# Side-chain substitutions in a minibinder against the ATP synthase epsilon chain

The site on the ATP synthase epsilon chain from Verrucomicrobiales posed a mixed chemical problem. A binder had to cover hydrophobic side chains exposed on β-strands while accommodating the charged residues, loop backbone and polar helix surface around them. All structures and binding effects described here were computed, and none was measured.

Target sequence: MLHLEIVTPEKKIFSDTVEDVYLPGEDGEMGVLSLHAALVTVLKPGELRYQKDGETIELAIGAGFAEVAQDKLIILTDMALDDEQIDIEKAEEAIKRAEEALKLHEGDDPQHTAQLELTIAKNIFAIEFKRKRRKSI

Starting minibinder: MLTKKEKLKKEYKEKIENRENMEEILERIKAIAKRQGKSTKEEEKGLNRLAKRFIELTEEALEEMLK

A model of the two together, with the target as the first chain:
């Protein structure tokens, strides 16, 4: 059993015990054993899965970090949404705005450019995530 | 809730606590990565970039709430 916390800038999304966790690492999906070996892992936009009470819960997350200490795993990400929470139109608007900003700041600060690219990536994944899932709203 | 102002005050405190929690987590992450010798200057720049982004998003959430 592992204590999972998912924290976003707006709030702590989840804090409870889970059976298993899979995260979108830079080199692919990572399970609990890989996370313990790394202690700190950089996350790319992608799918977070955890198992609680025999159920598998799937979330679309943005870029972030995972920190593990003993039996506690903390996920820090700028987005953690299930398919019900994803608004495709808003995600498309965010992509469009970020693409326009990239054009205006081309050749600008590389860190700003990287943030815009991560924003595009997470919203593209969120749209794909929602379209893939069948779930009553 | 009794008033809109009281609800906003409670939400404001919660967001401040969440920001402080995130700052603590980010500092721990940076320290662990550096201690293990796993972070290069490029990885350290990436960590700082994400931390700055997270703090900016928290500030935006606080500003949105105070409208």
């Amino acid at each position: 059993m592992l204590h999972l916390e998912i924290v976003t800038p707006e709030k702590k999304i989840f804090s409870d015990t889970v059976e298993d966790v899979y995260l979108p690492g830079e080199d692919g999906e990572m399970g609990v054993l890989s996370l313990h070996a790394a202690l700190v892992t950089v996350l790319k936009p992608g799918e977070l899965r955890y198992q609680k009470d025999g159920e598998t819960i799937e979330l679309a997350i943005g870029a972030g970090f995972a920190e593990v200490a003993q039996d506690k795993l903390i996920i820090l990400t700028d987005m953690a949404l299930d398919d019900e929470q994803i608004d495709i139109e808003k995600a498309e608007e965010a992509i469009k705005r970020a693409e326009e900003a990239l054009k205006l700041h081309e050749g600008d600060d590389p860190q700003h450019t990287a943030q815009l690219e991560l924003t595009i990536a997470k919203n593209i994944f969120a749209i794909e995530f929602k379209r893939k899932r069948r779930k009553s709203i | 809730m009794l008033t809109k102002k009281e609800k906003l005050k409670k939400e404001y405190k919660e967001k401040i606590e969440n920001r402080e929690n995130m700052e603590e987590i980010l500092e721990r992450i940076k320290a662990i990565a550096k201690r293990q010798g796993k972070s290069t200057k490029e990885e350290e720049k990436g960590l700082n970039r994400l931390a700055k982004r997270f703090i900016e998003l928290t500030e935006e959430a606080l500003e949105e709430m105070l409208k």

In the starting model, the binder's first helix laid Met22, Ile25, Leu26, Ile29 and Ile32 across the target's strands, and its second helix brought Leu47, Leu50 and Phe54 against target Phe65. Each variant was made from, and compared with, the best design so far, termed the baseline.

## 1. T58S

The predicted effect of T58S was stronger binding. In the binder's second helix, threonine and serine both rested against target Pro9. Binder Phe54 now reached Pro9 too, and binder Gln36 gained a hydrogen bond to the backbone of target Ala38. Removing a methyl group may have let the helix settle against the proline loop. The substitution was carried forward.

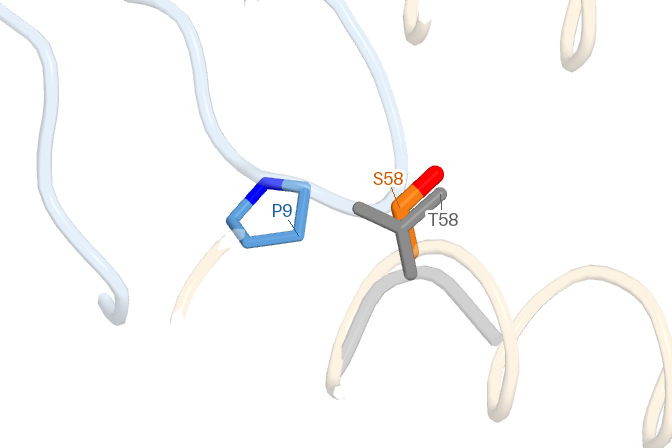
T58S beside target Pro9, with the old side chain in gray, the new one in orange and the target residue in blue. Only one of the repeated predictions is pictured each time, with dashes for its possible hydrogen bonds; the text counts only contacts that most of the models share.

## 2. L50R and F54V

On this prediction, L50R with F54V would make binding much weaker. Both original second-helix residues had covered target Gly64 and Phe65, and the variant could not be placed reliably. A charge on this nonpolar patch, a smaller neighbour, or both may have been responsible.

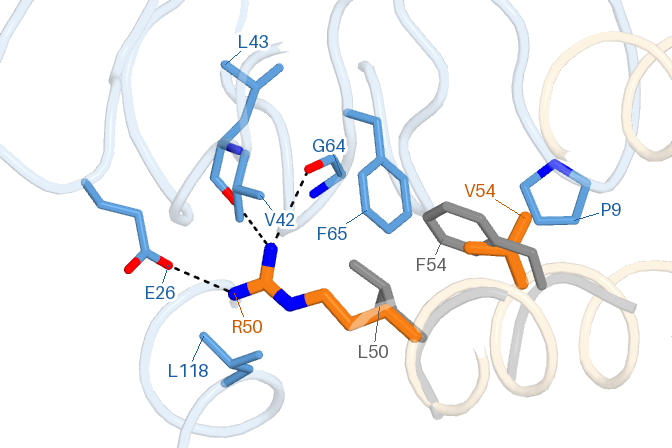
F54V and L50R, with target residues including Pro9, Val42, Gly64 and Phe65.

## 3. I29V and S58L

Relative to the baseline, I29V with S58L made the predicted interaction much weaker. Binder Ile29 had lain against target Val40 and Phe65, and binder Ser58 against target Pro9. No dependable binding geometry emerged, so lost coverage from valine and crowding from leucine remained conjectures.

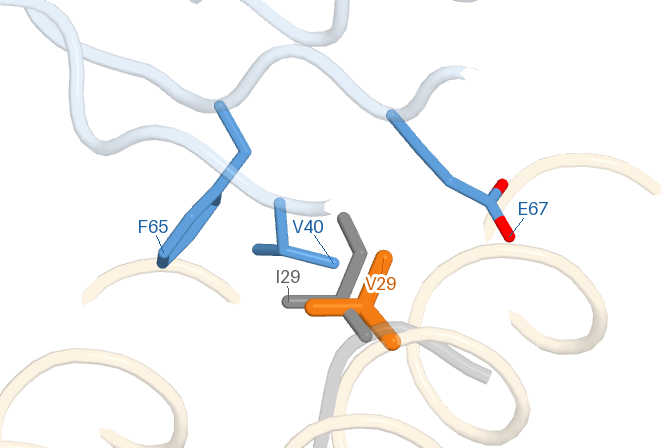
I29V with target Val40, Phe65 and Glu67.

## 4. N18D, R28K and L47W

Together, N18D, R28K and L47W were predicted to make binding much weaker. Binder Asn18 had hydrogen-bonded to the target backbone at Thr8, Pro9 and Lys12, while binder Arg28 paired with target Glu67 and binder Leu47 touched target Phe65. The variant's placement was uncertain. Aspartate lacks asparagine's side-chain hydrogen-bond donor, a plausible liability that could not be separated from the other changes.

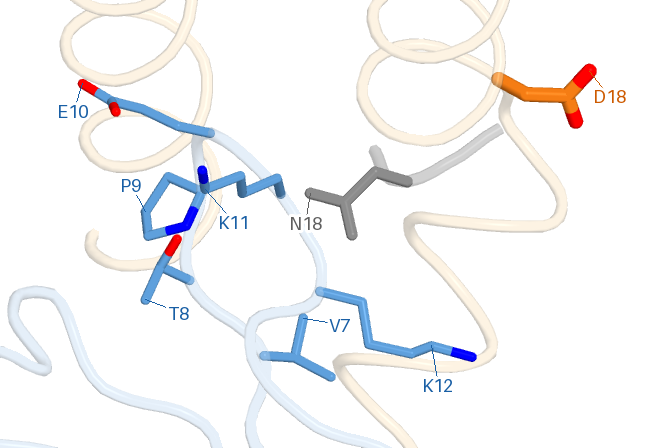
N18D, with the variant laid onto the earlier design's pose, beside target Val7 through Lys12.

## 5. R49T, F54W and A61R

As modelled, R49T, F54W and A61R would make binding much weaker. Binder Phe54 had spanned target Pro9, Gly64, Phe65 and Leu76 through Asp78, whereas tryptophan kept only Pro9. Binder Thr49 merely grazed target Gln111 and Gln115, which arginine had engaged. A new salt bridge from binder Arg61 to target Glu10 apparently did not offset these losses.

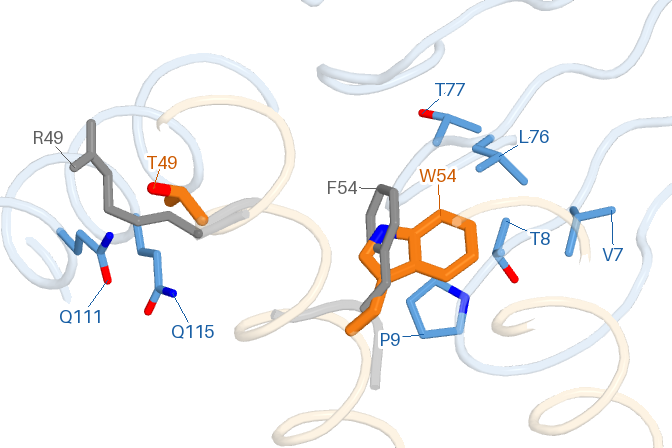
F54W and R49T, with target residues including Pro9, Leu76, Gln111 and Gln115.

## 6. N21Y and F54L

Compared with the baseline, N21Y with F54L strengthened the predicted interaction. In the first helix, binder Asn21 had scarcely reached the target, but tyrosine lay against target Glu5, Val7 and Lys12 and hydrogen-bonded to Glu5. Binder Leu54 covered less than phenylalanine but retained target Phe65, Leu76 and Asp78, and binder Ser58 gained a hydrogen bond to the backbone of target Pro9. Tyrosine's reach offered a plausible explanation, although neither substitution was tested alone. Both were carried forward.

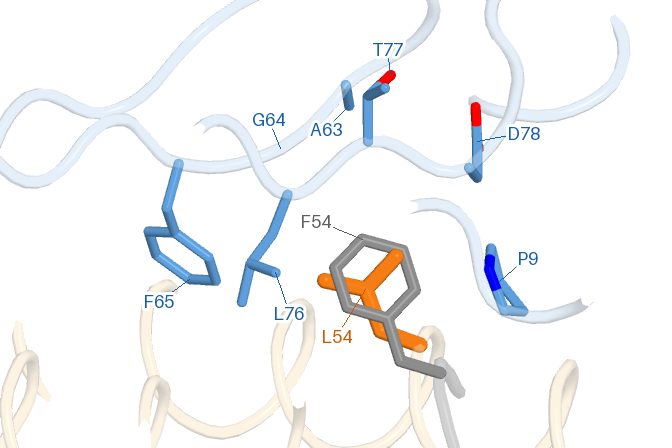
F54L, with target residues including Pro9, Phe65, Leu76 and Asp78.

## 7. Y21I and I29M

The predicted effect of Y21I with I29M was much weaker binding. Binder Ile21 lost tyrosine's hydrogen bond and held no stable contact, whereas binder Met29 kept target Val40, Phe65 and Glu67 and added Leu76. This pointed toward the loss of tyrosine, without excluding a cost from the more flexible methionine.

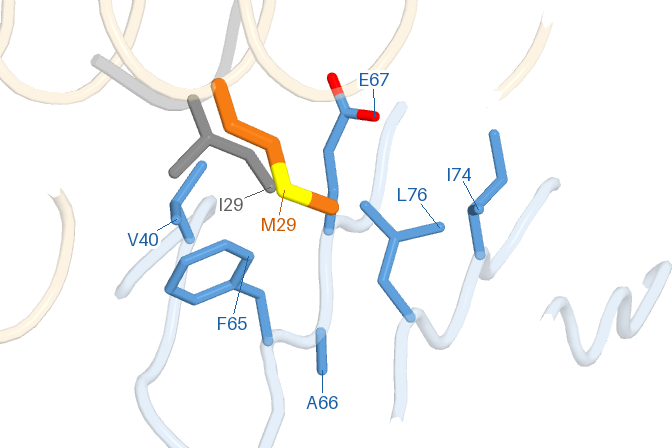
I29M, with target residues including Val40, Phe65, Glu67 and Leu76.

## 8. R53L

On this prediction, R53L would leave binding about the same. Arginine and leucine at this second-helix position both leaned on Gln115 in the target's helix, suggesting that the contact did not require a charge. The baseline kept arginine.

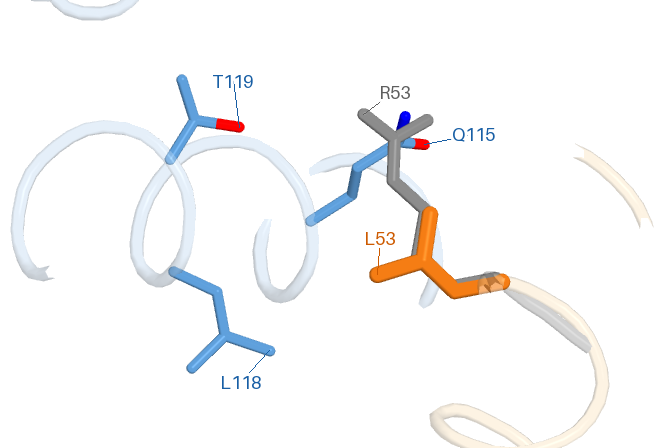
R53L with target Gln115, Leu118 and Thr119.

## 9. N18W and M22W

Relative to the baseline, N18W with M22W greatly weakened the computed interaction. Both tryptophans contacted target Val7 and Pro9 and hydrogen-bonded to the nearby backbone, but the bond from binder position 18 to target Lys12 disappeared. The binder shifted, separating its Tyr21 from target Val7 and its Leu26 from target Phe65. The large rings may have made their local contacts at the expense of the overall fit.

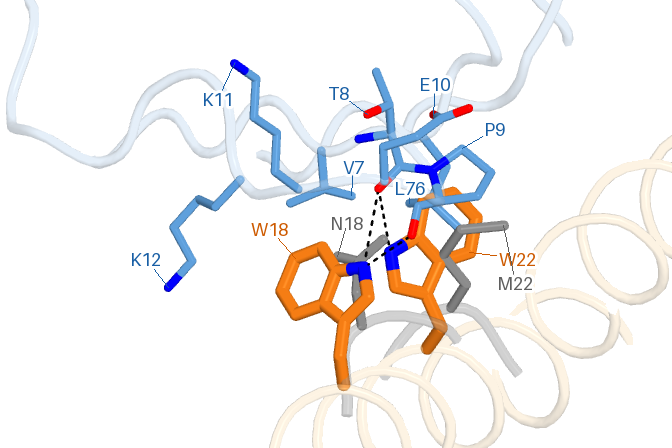
N18W and M22W with target Val7 through Lys12 and Leu76.

## 10. R53K and L54A

R53K with L54A was predicted to make binding neither stronger nor weaker. Binder residue 53 left target Gln115, binder residue 54 left target Phe65, Leu76 and Asp78, and both now touched target Pro9. New contacts, including binder Leu50 with target Asp78, may have compensated. A large side chain at position 54 thus seemed dispensable in this setting, though neither substitution was retained.

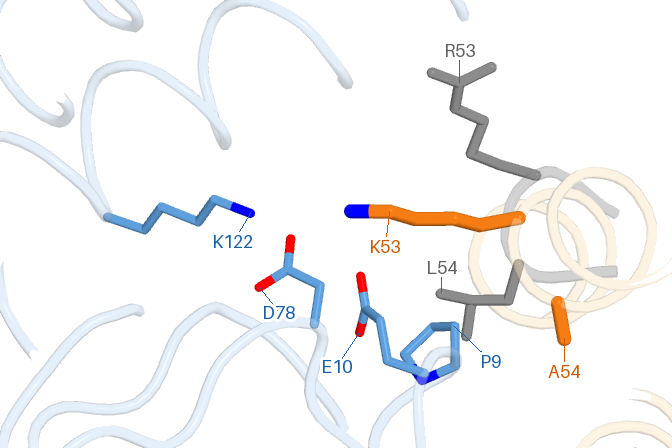
R53K and L54A, with the old binder laid onto the new pose, beside target Pro9, Glu10, Asp78 and Lys122.

## 11. L26A and L47M

As modelled, L26A with L47M would make little difference to binding. Binder Ala26 lost target Phe65 and only brushed Leu76, while binder Met47 kept Phe65 and added target Val42. Either the changes offset each other or neither mattered much, and the baseline stood.

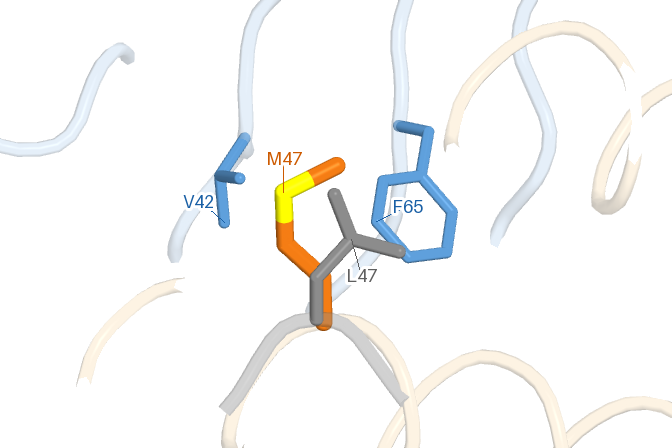
L47M with target Val42 and Phe65.

## 12. E44K

Against the baseline, E44K left the predicted interaction essentially unchanged. Neither side chain at this second-helix position made a lasting target contact, which probably explained why charge reversal was tolerated. It was not carried forward.

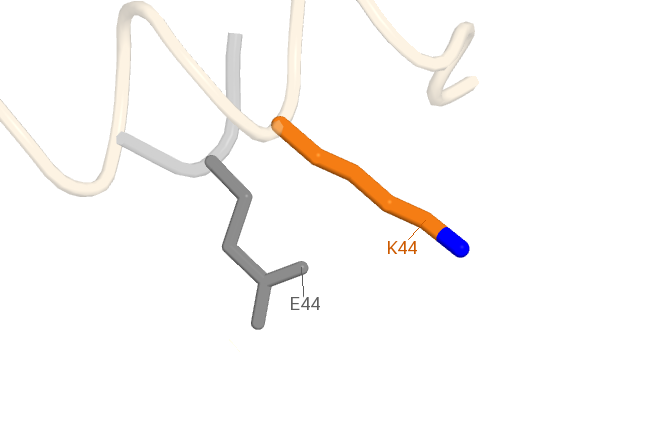
E44K, with no target residue close enough to be drawn.

## 13. R28H

The expected effect of R28H was binding of similar strength. The salt bridge from binder Arg28 to target Glu67 gave way to a histidine hydrogen bond with the same carboxylate. A polar partner appeared sufficient there, and the baseline retained arginine.

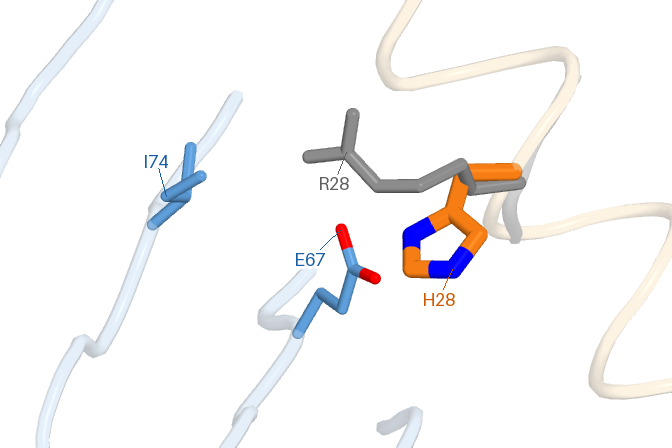
R28H with target Glu67 and Ile74.

## 14. L50S and L54W

On this prediction, L50S with L54W would make binding much weaker. Binder Leu50 had covered target Ala63, Gly64 and Phe65, none of which serine held. Binder Trp54 touched target Pro9, Gly64 and Leu76 through Asp78, but also lost Phe65. Uncovering that aromatic ring may have been costly, although the substitutions could not be judged separately.

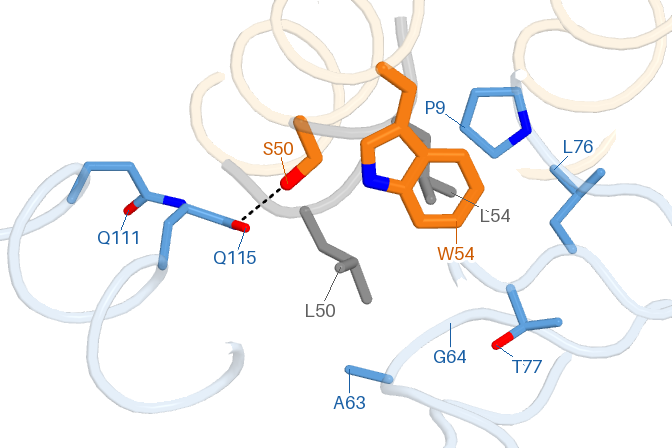
L54W and L50S, with target residues including Pro9, Ala63, Gly64 and Leu76.

## 15. R53T

Relative to the baseline, R53T made the modelled interaction neither stronger nor weaker. Binder Thr53 kept target Gln115, reached Leu118 and hydrogen-bonded to Gln111. These added contacts brought no evident benefit, and threonine was not adopted.

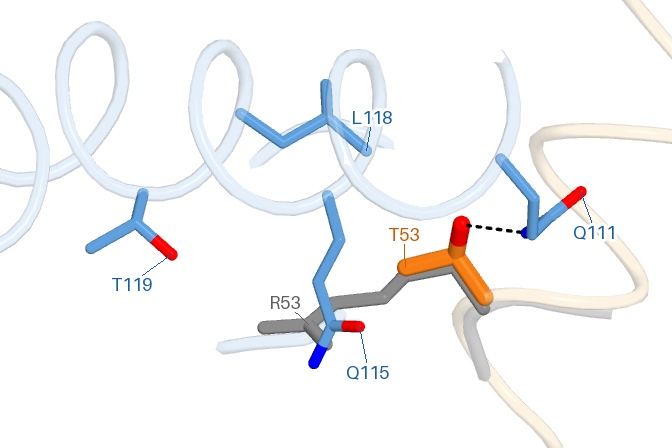
R53T with target Gln111, Gln115, Leu118 and Thr119.

## 16. Y21N and S58I

Y21N with S58I was predicted to make binding much weaker. Binder Asn21 gave up target Glu5 and Lys12 and hardly met Val7. Binder Ile58 still touched target Pro9 but had no hydroxyl to bond with its backbone, and binder Asn18 lost its bond to target Lys12. The polar attachments around this loop thus seemed to loosen together.

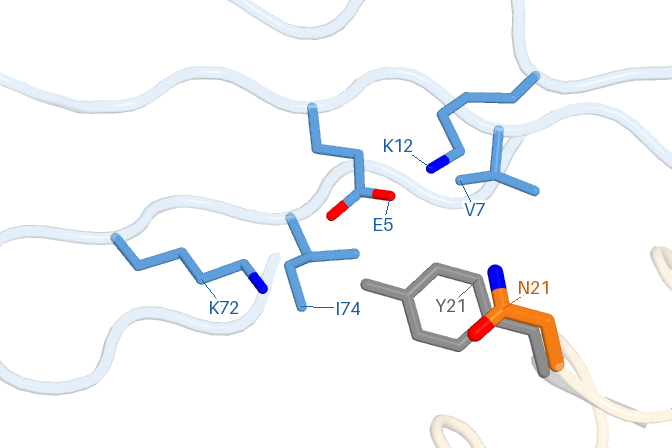
Y21N, with target residues including Glu5, Val7 and Lys12.

## 17. T40S, L50I and K67Q

As modelled, T40S, L50I and K67Q would make binding stronger. Binder loop positions 40 and 67 had no persistent target contact before or after, and binder Ile50 covered target Ala63, Gly64 and Phe65 as leucine had. Elsewhere, binder Arg49 gained contact with target Ala114 and a backbone hydrogen bond to Gln115, while binder Leu54 reached target Pro9. The β-branched isoleucine might have adjusted the seating of the second helix, but the contacts did not single out a cause. All three substitutions were carried forward.

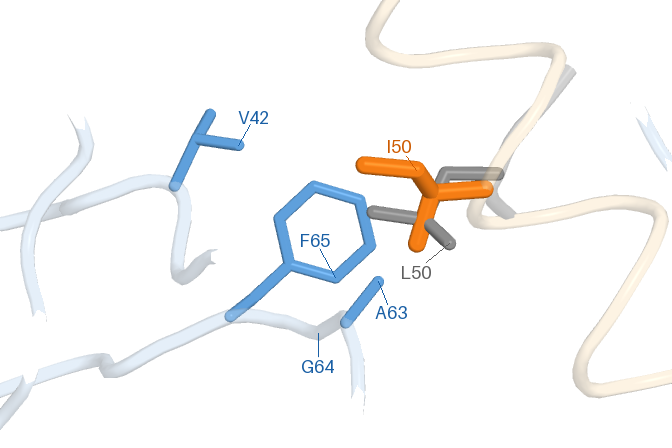
L50I with target Val42, Ala63, Gly64 and Phe65.

## 18. K38M and R53W

Compared with the baseline, K38M with R53W weakened the predicted interaction. In the binder's loop, Met38 lost lysine's hydrogen bond to the backbone of target Val40. In this baseline, binder Arg53 formed a salt bridge with target Asp78 and hydrogen bonds to Gln115 and Thr119, despite the nearby positive charge of target Lys122. Tryptophan only rested against Gln115. Either loss of polar bonding could have contributed.

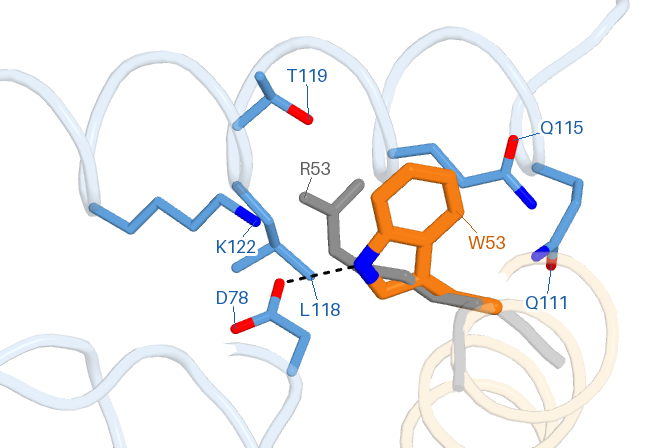
R53W, with target residues including Asp78, Gln115, Thr119 and Lys122.

## 19. M22L and L62I

The predicted effect of M22L with L62I was stronger binding. Binder Leu22 met target Val7, Pro9 and Leu76 just as methionine had, and binder position 62 made no sustained contact in either form. The contacts did not explain the gain, although leucine may have filled the site with less loss of flexibility. Both substitutions were retained.

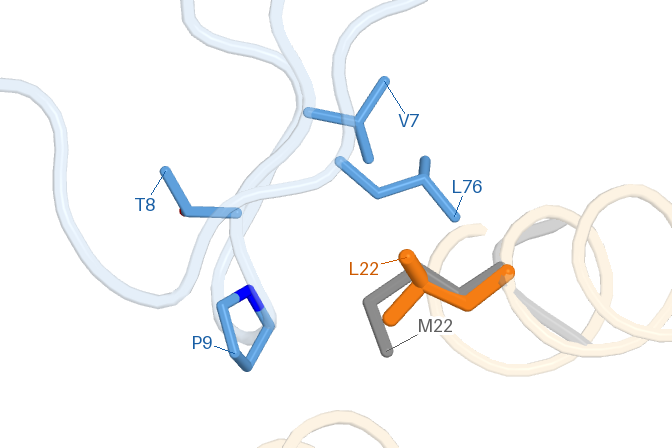
M22L with target Val7, Thr8, Pro9 and Leu76.

## The resulting design and the target's preferences

The best design overall carried N21Y, M22L, T40S, L50I, F54L, T58S, L62I and K67Q. It was predicted to bind much more strongly than the starting design, and its interface was modelled with confidence.

Final sequence: MLTKKEKLKKEYKEKIENREYLEEILERIKAIAKRQGKSSKEEEKGLNRIAKRLIELSEEAIEEMLQ

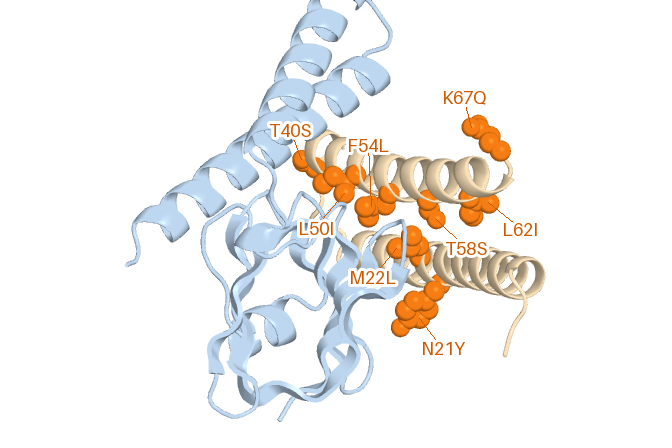
The final complex, with the target in pale blue, the binder in pale orange and side chains that differ from the start as orange spheres.

The predictions favored a core of medium-sized aliphatic side chains. Binder Leu22, Ile25, Ile29, Ile32, Ile50 and Leu54, supported by Leu26 and Leu47, covered the target surface around Val7, Val40, Phe65 and Leu76. At one edge, the favored designs placed hydrogen-bond donors: binder Asn18 and the small Ser58 against the backbone around target Pro9, and binder Tyr21 against target Glu5. Only serine at position 58 was isolated as an improvement, and the other gains came in combinations.

Binder position 28 accepted arginine or histidine opposite target Glu67, and position 44 accepted either charge. Alanine at binder position 26 or 54 was tolerated alongside a second substitution. Binder position 53 accepted several side chains while it only leaned on target Gln115, but arginine appeared preferable once it also reached target Asp78.

With the caution that each came from a combined variant, the predictions disfavored charged or small polar residues at binder position 50, tryptophan at 54 or at 18 and 22 together, bulky aliphatic residues at 58, and the tested replacements of Asn18, Tyr21 and Ile29. Overall, they favored moderate hydrophobic bulk over the target's strands, with the surrounding hydrogen bonds kept intact.